Engineer: The target is a restriction endonuclease type IV Mrr domain-containing protein from Streptomyces.

Target sequence: MTRSAERTPTDPKWRVYEKAVAEYVRQLDPGVTVEHDQRLPGLLSGRPRQIDVLVRGKLAGETILIVWECKDYARAVGLGTVEEFISKLVDVGANKGVLIASCGFTEAAIRRLENTAQPRVNAYMFRVGPPPPKARYEDLDDWLD

Starting minibinder: MKTVEIFMIIDGKSYDFWVYLETDELKFRDEKGFLKDSSEYKGPKSVLKIAQKLKKIILEVYR

Predicted starting complex, target first:
């Protein structure tokens, strides 16, 4: 209990968020199992797949598997990385995926993430920074040159 | 630390929020991308707790 890493203000990153979300999910649904750094068999690939955070639970007696992955990239997560994650979800038979990126997602990645089904993928980015830009129609004026 | 941006894609829909930590102001961008003001952010001010609260609100609205 003496580790300041959990409470350190210098690490608000995906790892701290991941633990906080895991604890929140556990409090809302105490029947789920949350495990870190797991390996699942790739049902389609035949190779073991590494999973950052694995959540298992029951819904109406059926097992639900949610796979979480955190990308601590220095730049926005691109389309290829999103498609690789979706492919991993399918390979391990996950019912849902959650992708967290510390520097956000490219426009193509966002469009891809908005159009997921079987499995559905939700995504998150958290950023501390300057105030947001003006409204978009004002932004359009800025690029007209 | 002046502003926390929380971006989420939940069930195919994007949500973009800004919480101004010094003024307790919440702004969000609607589904058409226009920035909208909200009145006041009420809740915890750490990044992860802000994200948890905003996600809970979104899930309650779309249930």
């Amino acid at each position: 209990m003496t580790r300041s890493a959990e409470r350190t203000p210098t690490d608000p990153k995906w790892r701290v968020y991941e633990k906080a979300v895991a604890e929140y999910v556990r409090q809302l649904d105490p029947g789920v199992t949350v495990e870190h750094d797991q390996r699942l068999p790739g049902l389609l690939s035949g190779r073991p797949r590494q999973i950052d955070v694995l959540v298992r639970g029951k819904l109406a007696g059926e097992t639900i598997l949610i796979v979480w992955e955190c990308k601590d990239y220095a730049r926005a997560v691109g389309l290829g990385t999103v498609e690789e994650f979706i492919s991993k979800l399918v390979d391990v038979g996950a019912n849902k995926g959650v992708l967290i990126a510390s520097c956000g997602f490219t426009e193509a990645a966002i469009r891809r993430l908005e159009n997921t089904a079987q499995p559905r993928v939700n995504a998150y980015m958290f950023r501390v920074g300057p105030p947001p830009p003006k409204a978009r129609y004002e932004d359009l004026d800025d690029w007209l040159d | 630390m002046k502003t926390v941006e929380i971006f989420m894609i939940i069930d195919g829909k994007s949500y973009d929020f800004w919480v101004y930590l010094e003024t307790d102001e919440l702004k969000f961008r609607d589904e058409k991308g226009f920035l909208k003001d909200s009145s006041e952010y009420k809740g915890p001010k750490s990044v992860l707790k802000i994200a948890q609260k905003l996600k809970k609100i979104i899930l309650e609205v779309y249930r």

Analyst: Every structure and outcome here is a computed prediction, with no binding measurements behind it.

Engineer: The starting design is our parent, and the first step is I10V. What happens?

Analyst: The binder's Ile10, in its first strand, rests against the target's Tyr124. The calculation is indifferent to the substitution. Valine, a carbon shorter, only grazes target Asn122 and Tyr124, while binder Leu48 picks up target Tyr24. Close packing here seems dispensable, but a tie leaves the parent unchanged.

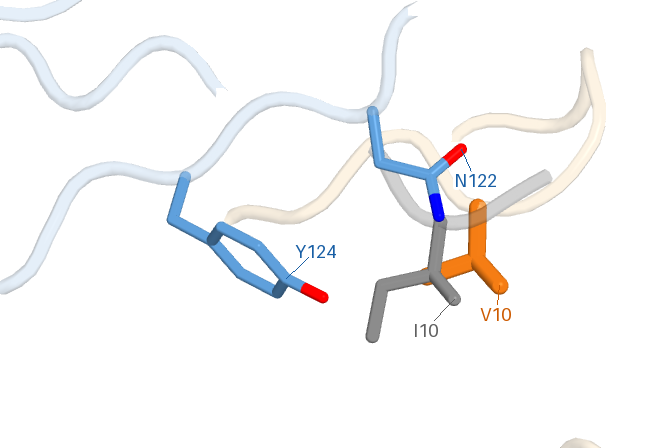
I10V, with the old side chain in gray, the new one in orange, and target Asn122 and Tyr124 in blue. Each close-up shows one of several predicted models, with close polar atoms joined by dashes; a bond that most other predictions lack is treated as absent in the text.

Engineer: What about F7M, in the same strand?

Analyst: Phe7 lies against target Phe105, Ile110 and Met125, and shares a backbone hydrogen bond with Met125. The variant comes out level with the parent. The binder shifts, and methionine keeps all of that except Ile110, so a flexible hydrophobic chain can apparently stand in for the ring.

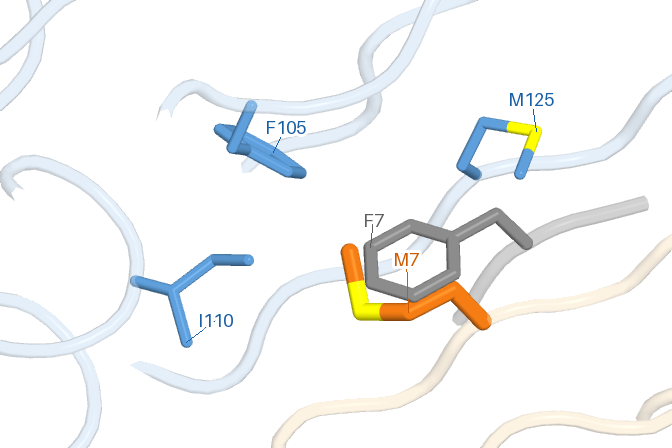
F7M beside target Phe105, Ile110 and Met125.

Engineer: And T3S?

Analyst: Thr3, early in that strand, pairs its backbone with target Gly129. Neither version is preferred. Serine keeps the pairing and hydrogen-bonds to the backbone of target Gly129 and Pro130, while binder Lys36 gains a salt bridge to target Glu138. These additions bring no evident benefit.

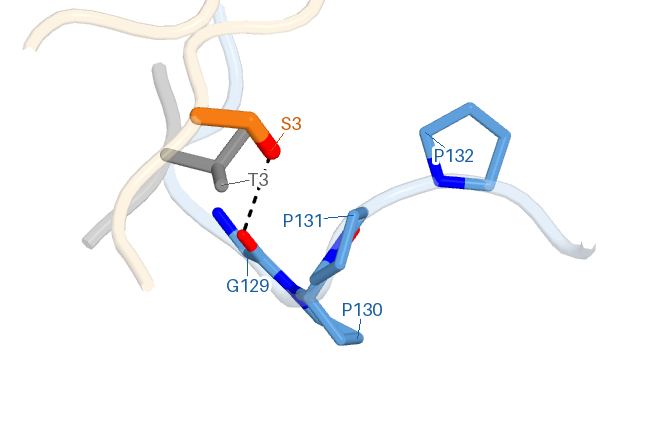
T3S with the target stretch from Gly129 to Pro132.

Engineer: Back at position 7, how does F7A fare?

Analyst: This removes the ring that covers target Phe105, Ile110 and Met125, and it is disfavored by the calculation. Alanine retains the backbone bond and packing with Met125 but cannot reach the others. Since methionine is tolerated, the patch probably needs hydrophobic bulk, aromatic or otherwise.

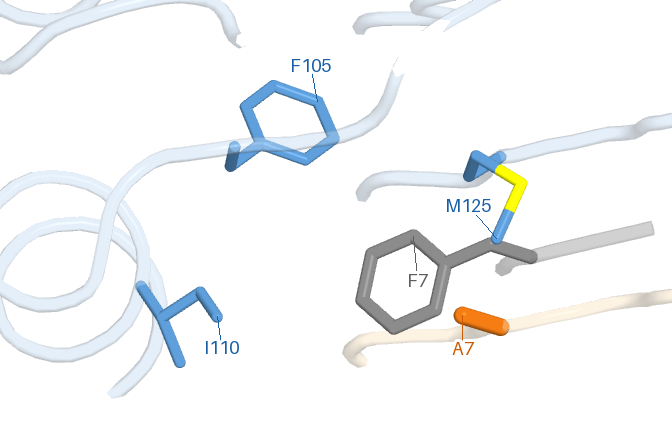
F7A facing target Phe105, Ile110 and Met125.

Engineer: What does L35F do?

Analyst: Leu35, in the binder's fourth strand, just brushes target Pro132 and Pro133. The result is essentially unchanged. Phenylalanine makes only glancing contact with target Trp143, so neither side chain seems to contribute much in this parent.

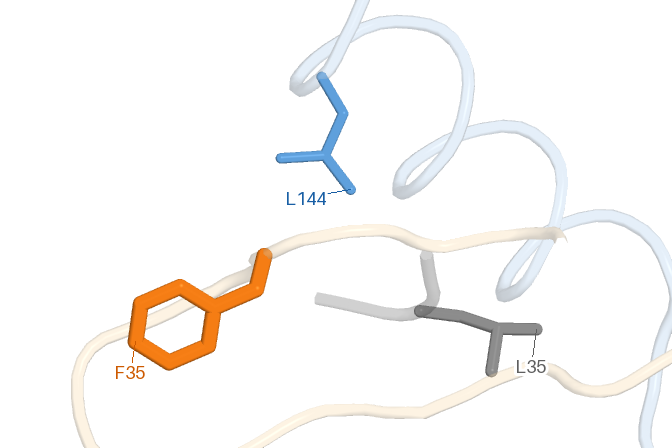
L35F near target Leu144, with the old binder laid onto the new pose.

Engineer: Next is I9R. Where does that sit?

Analyst: Ile9, in the first strand, nestles among target Ile110, Leu113, Glu114 and Ala123, and pairs its backbone with Ala123. Arginine is strongly disfavored by the calculation. The binder can no longer be placed reliably, so there are no new contacts to interpret. A long, charged side chain is probably costly to bury in this largely hydrophobic site.

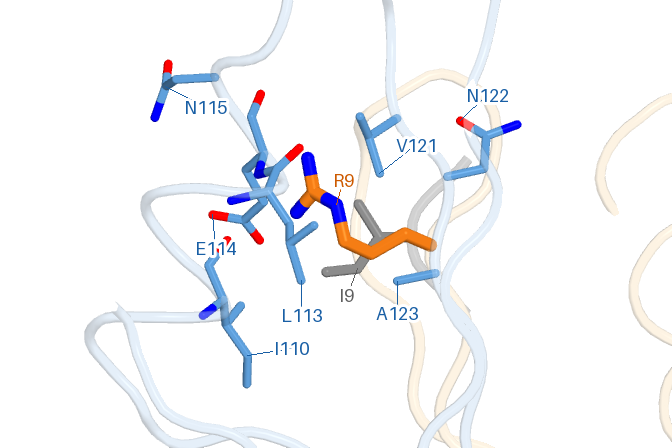
I9R laid onto the parent's pose, among target Ile110, Leu113, Glu114 and Ala123.

Engineer: How about R29F?

Analyst: Arg29, in the third strand, scarcely reaches target Pro133. This step is a draw. Phenylalanine finds no lasting partner, and as the binder moves, its Lys49 gains a hydrogen bond to target Gln27 while its Tyr20 leaves target Pro131. Those changes may offset each other.

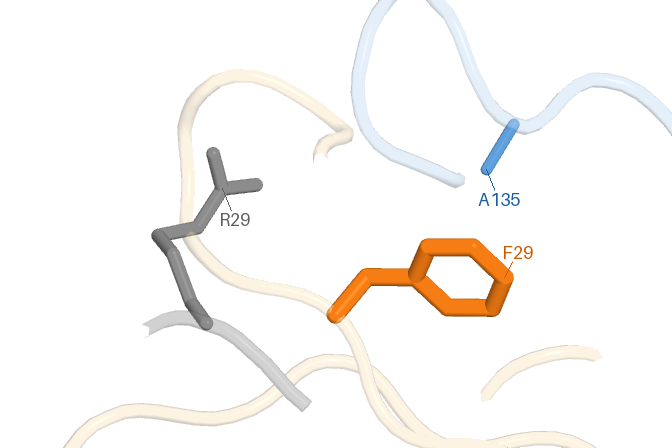
R29F near target Ala135, with the old binder superimposed on the new pose.

Engineer: And D11Q, in the loop after the first strand?

Analyst: Asp11 forms a salt bridge with target Lys96, and its backbone hydrogen-bonds to target Asn122. The calculation rates the two designs alike. Neutral glutamine keeps the hydrogen bond and gives up the bridge, while binder Lys49 meets target Tyr24. The charge pair looks optional.

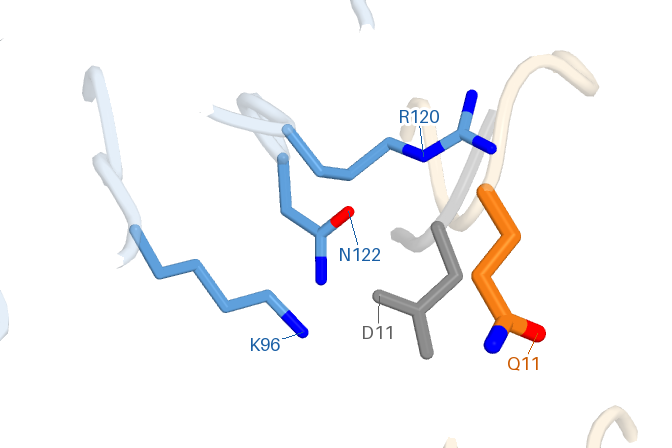
D11Q with target Lys96, Arg120 and Asn122.

Engineer: What comes of Q52R, in the binder's helix?

Analyst: Gln52 leans on target Tyr24. The substitution makes no appreciable difference. In a shifted pose, the longer arginine reaches target Leu28 as well as Tyr24, but that extra contact appears to be worth little.

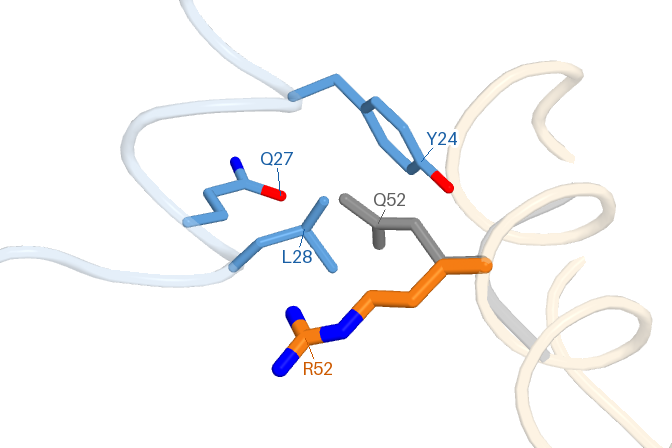
Q52R by target Tyr24, Gln27 and Leu28, with the old binder laid onto the new pose.

Engineer: What happens with K2M?

Analyst: Lys2, in the binder's N-terminal loop, has no stable contact with the target. Methionine is favored by the calculation, and this variant becomes the parent. Met2 only skims target Gly129, but binder Thr3 gains hydrogen bonds to the backbone of target Gly129 and Pro130, and binder Phe34 meets target Glu138. The strand's end may settle better, though similar bonds bring no gain with T3S, so the contacts do not fully explain it.

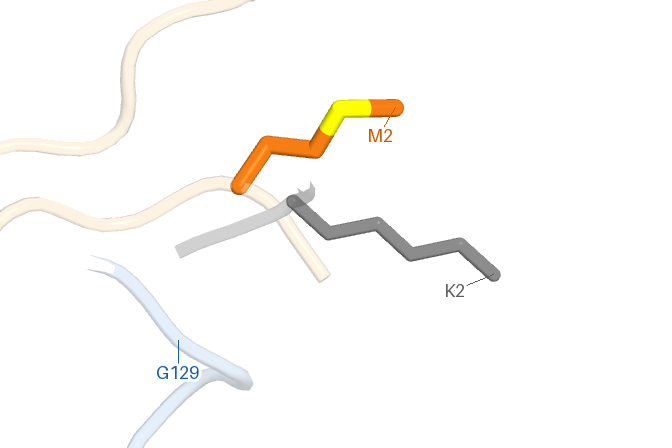
K2M next to target Gly129.

Engineer: On that parent, what does I9K give?

Analyst: Ile9 still occupies the site formed by target Ile110, Leu113, Glu114 and Ala123. The calculation disfavors lysine, so isoleucine stays. Lys9 keeps the backbone pairing and forms a salt bridge with Glu114, but loses the packing on the other residues. The binder shifts, making some new contacts while its Phe7 lets go of target Phe105 and Ile110. A charge pair seems a poor trade for the hydrophobic fit.

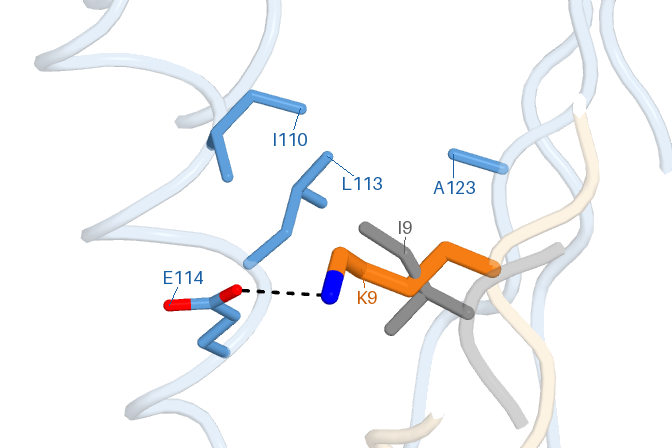
I9K among target Ile110, Leu113, Glu114 and Ala123.

Engineer: How does F34Y compare?

Analyst: Phe34, in the fourth strand, touches Tyr137, Glu138 and Asp141 near the target's C-terminus. Tyrosine does about as well. With its added hydroxyl, the ring packs only against Tyr137, suggesting that the other contacts matter little.

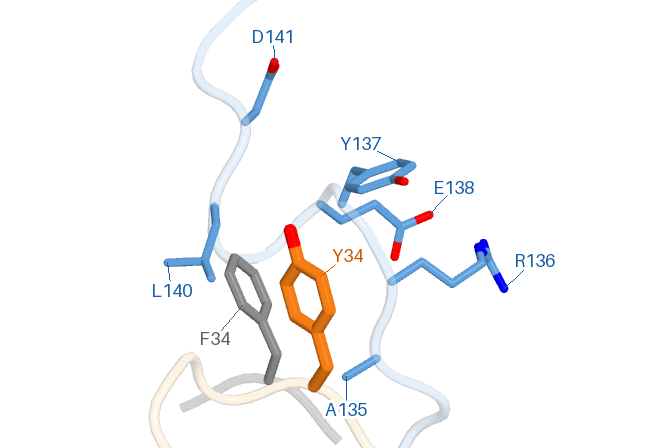
F34Y alongside target Tyr137, Glu138, Asp141 and their neighbors.

Engineer: And F34E at the same position?

Analyst: Here an acid replaces the ring lying against target Tyr137, Glu138 and Asp141. Again the calculation has no preference. Glutamate holds no persistent contact with the target, so the ring's packing is probably peripheral to predicted binding. The parent keeps Phe34.

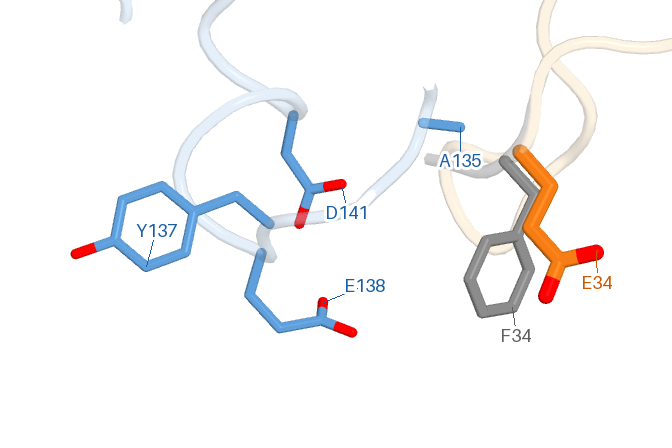
F34E with target Ala135, Tyr137, Glu138 and Asp141.

Engineer: Returning to the helix, what about K53L?

Analyst: Lys53 has no consistent partner on the target. The calculation favors this substitution, and it joins K2M in the parent. Leucine settles on target Tyr24 and the pose changes: binder Ile50 also meets Tyr24, and binder Leu54 meets target Tyr124 and Phe126. In exchange, binder Phe7, Phe34 and Val47 lose target Phe105, Glu138 and Phe126, respectively. Either adding leucine or removing lysine could help the helix sit on this aromatic surface.

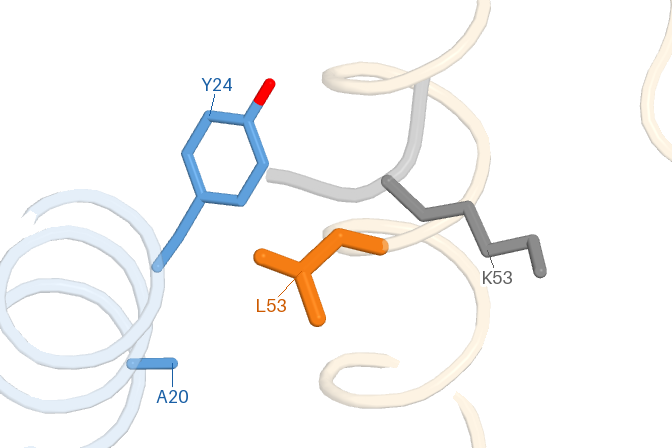
K53L by target Ala20 and Tyr24, with the old binder overlaid on the new pose.

Engineer: Then what does L53G do?

Analyst: It removes the side chain now resting on target Tyr24. The variant roughly matches the parent, although glycine hardly touches that ring. This suggests that the previous gain owes more to losing lysine than to leucine's own packing. Leu53 is carried forward.

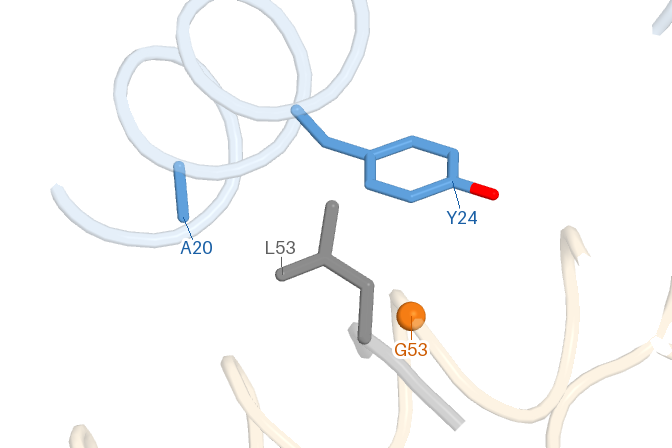
L53G opposite target Ala20 and Tyr24.

Engineer: And next door, L54W?

Analyst: Leu54 sits against target Tyr124 and Phe126. Tryptophan is favored by the calculation and enters the parent. It keeps both contacts and extends to Tyr24, spanning the target's strand and helix. Binder Val4, Ile50 and Leu53 also gain target Phe126, Tyr124 and Leu28, respectively. The broad indole ring probably fills this aromatic hollow more completely than leucine does.

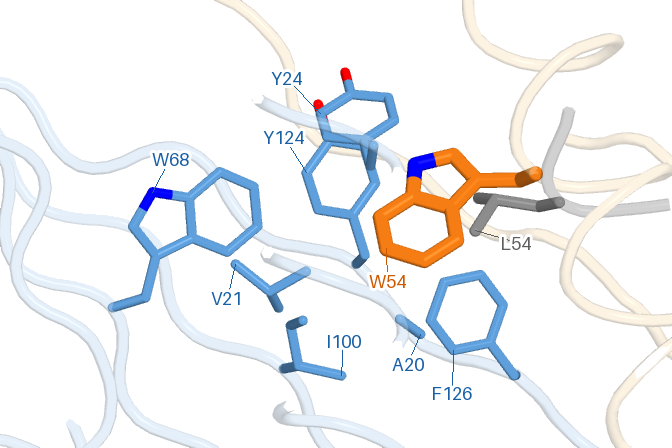
L54W amid target Ala20, Val21, Tyr24, Trp68, Ile100, Tyr124 and Phe126.

Engineer: What is the result for F7W?

Analyst: In this parent, Phe7 contacts target Ile110 and Met125 and retains its backbone bond to Met125. The change is neutral. Tryptophan preserves those interactions and reaches target Phe105 again. Together with methionine and alanine, it suggests that this position needs a certain hydrophobic bulk and gains little beyond it.

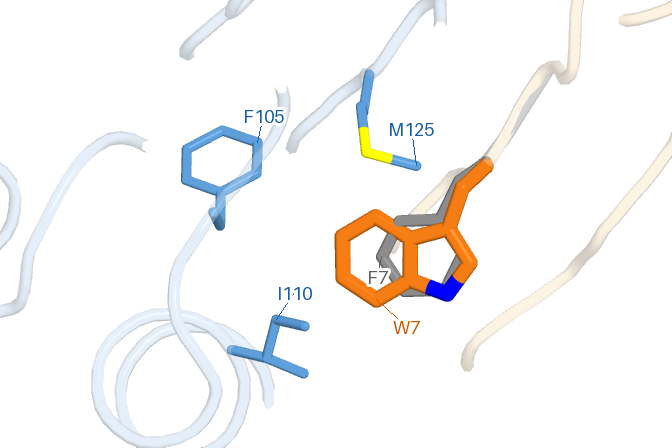
F7W against target Phe105, Ile110 and Met125.

Engineer: How does F34M turn out?

Analyst: Phe34 now rests on target Ala135. The calculation finds little to choose between them. Methionine touches target Lys134 as well, while binder Trp54 loses target Tyr24 and binder Glu60 is no longer close to the like-charged target Glu23. These effects may cancel, and position 34 again looks permissive.

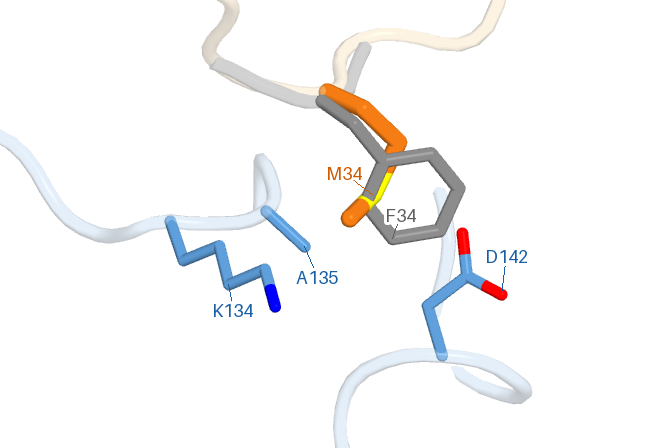
F34M near target Lys134, Ala135 and Asp142.

Engineer: And I50F?

Analyst: Ile50, in the helix, lies against target Tyr24 and Tyr124. Phenylalanine is neither favored nor disfavored, so the parent stands. The ring keeps Tyr24 and trades Tyr124 for target Leu28, apparently an even exchange.

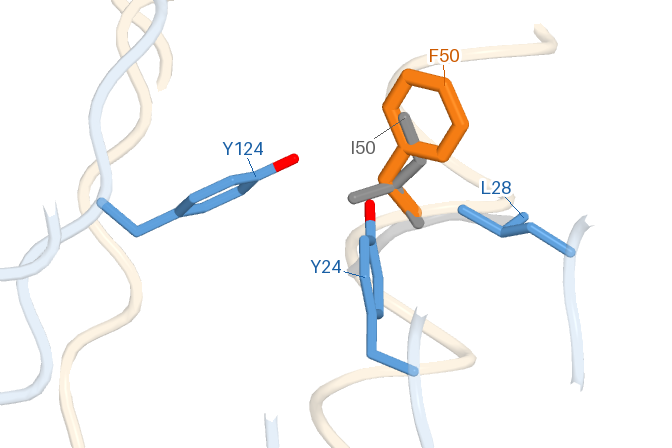
I50F with target Tyr24, Leu28 and Tyr124.

Engineer: Which design is best overall?

Analyst: The one carrying K2M, K53L and L54W. The calculation strongly favors it over the start, and its interface is predicted with confidence.

Final sequence: MMTVEIFMIIDGKSYDFWVYLETDELKFRDEKGFLKDSSEYKGPKSVLKIAQLWKKIILEVYR

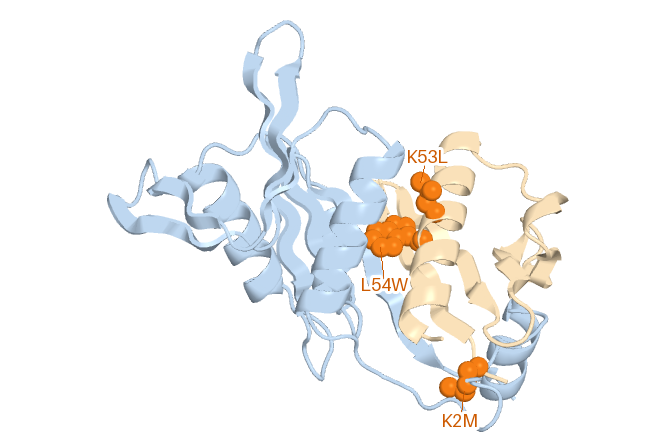
The whole final complex, with the target in pale blue, the binder in pale orange, and the side chains changed by K2M, K53L and L54W as orange spheres.

Engineer: So what does this target want from a binder?

Analyst: The predictions favor a strand that pairs with the target's backbone, joining binder Thr3, Glu5, Phe7 and Ile9 to target Gly129, Arg127, Met125 and Ala123. Position 9 suits a hydrophobic residue such as isoleucine, tucked against target Ile110 and Leu113. Position 7 needs a sizeable hydrophobic side chain, with phenylalanine, methionine and tryptophan all serving.

They also favor a helix covering target Tyr24, Tyr124 and Phe126, with tryptophan at binder position 54, a hydrophobic neighbor at 50 and an uncharged residue at 53. At binder position 2, methionine is preferred to lysine, for less clear reasons.

The choices to avoid, by these predictions, are a positive charge at 9, a side chain as small as alanine at 7, and lysine at 53. The substitutions tried at binder positions 3, 10, 11, 29, 34, 35 and 52 change little, even when they add contacts, so an extra contact alone is a weak reason to expect tighter binding.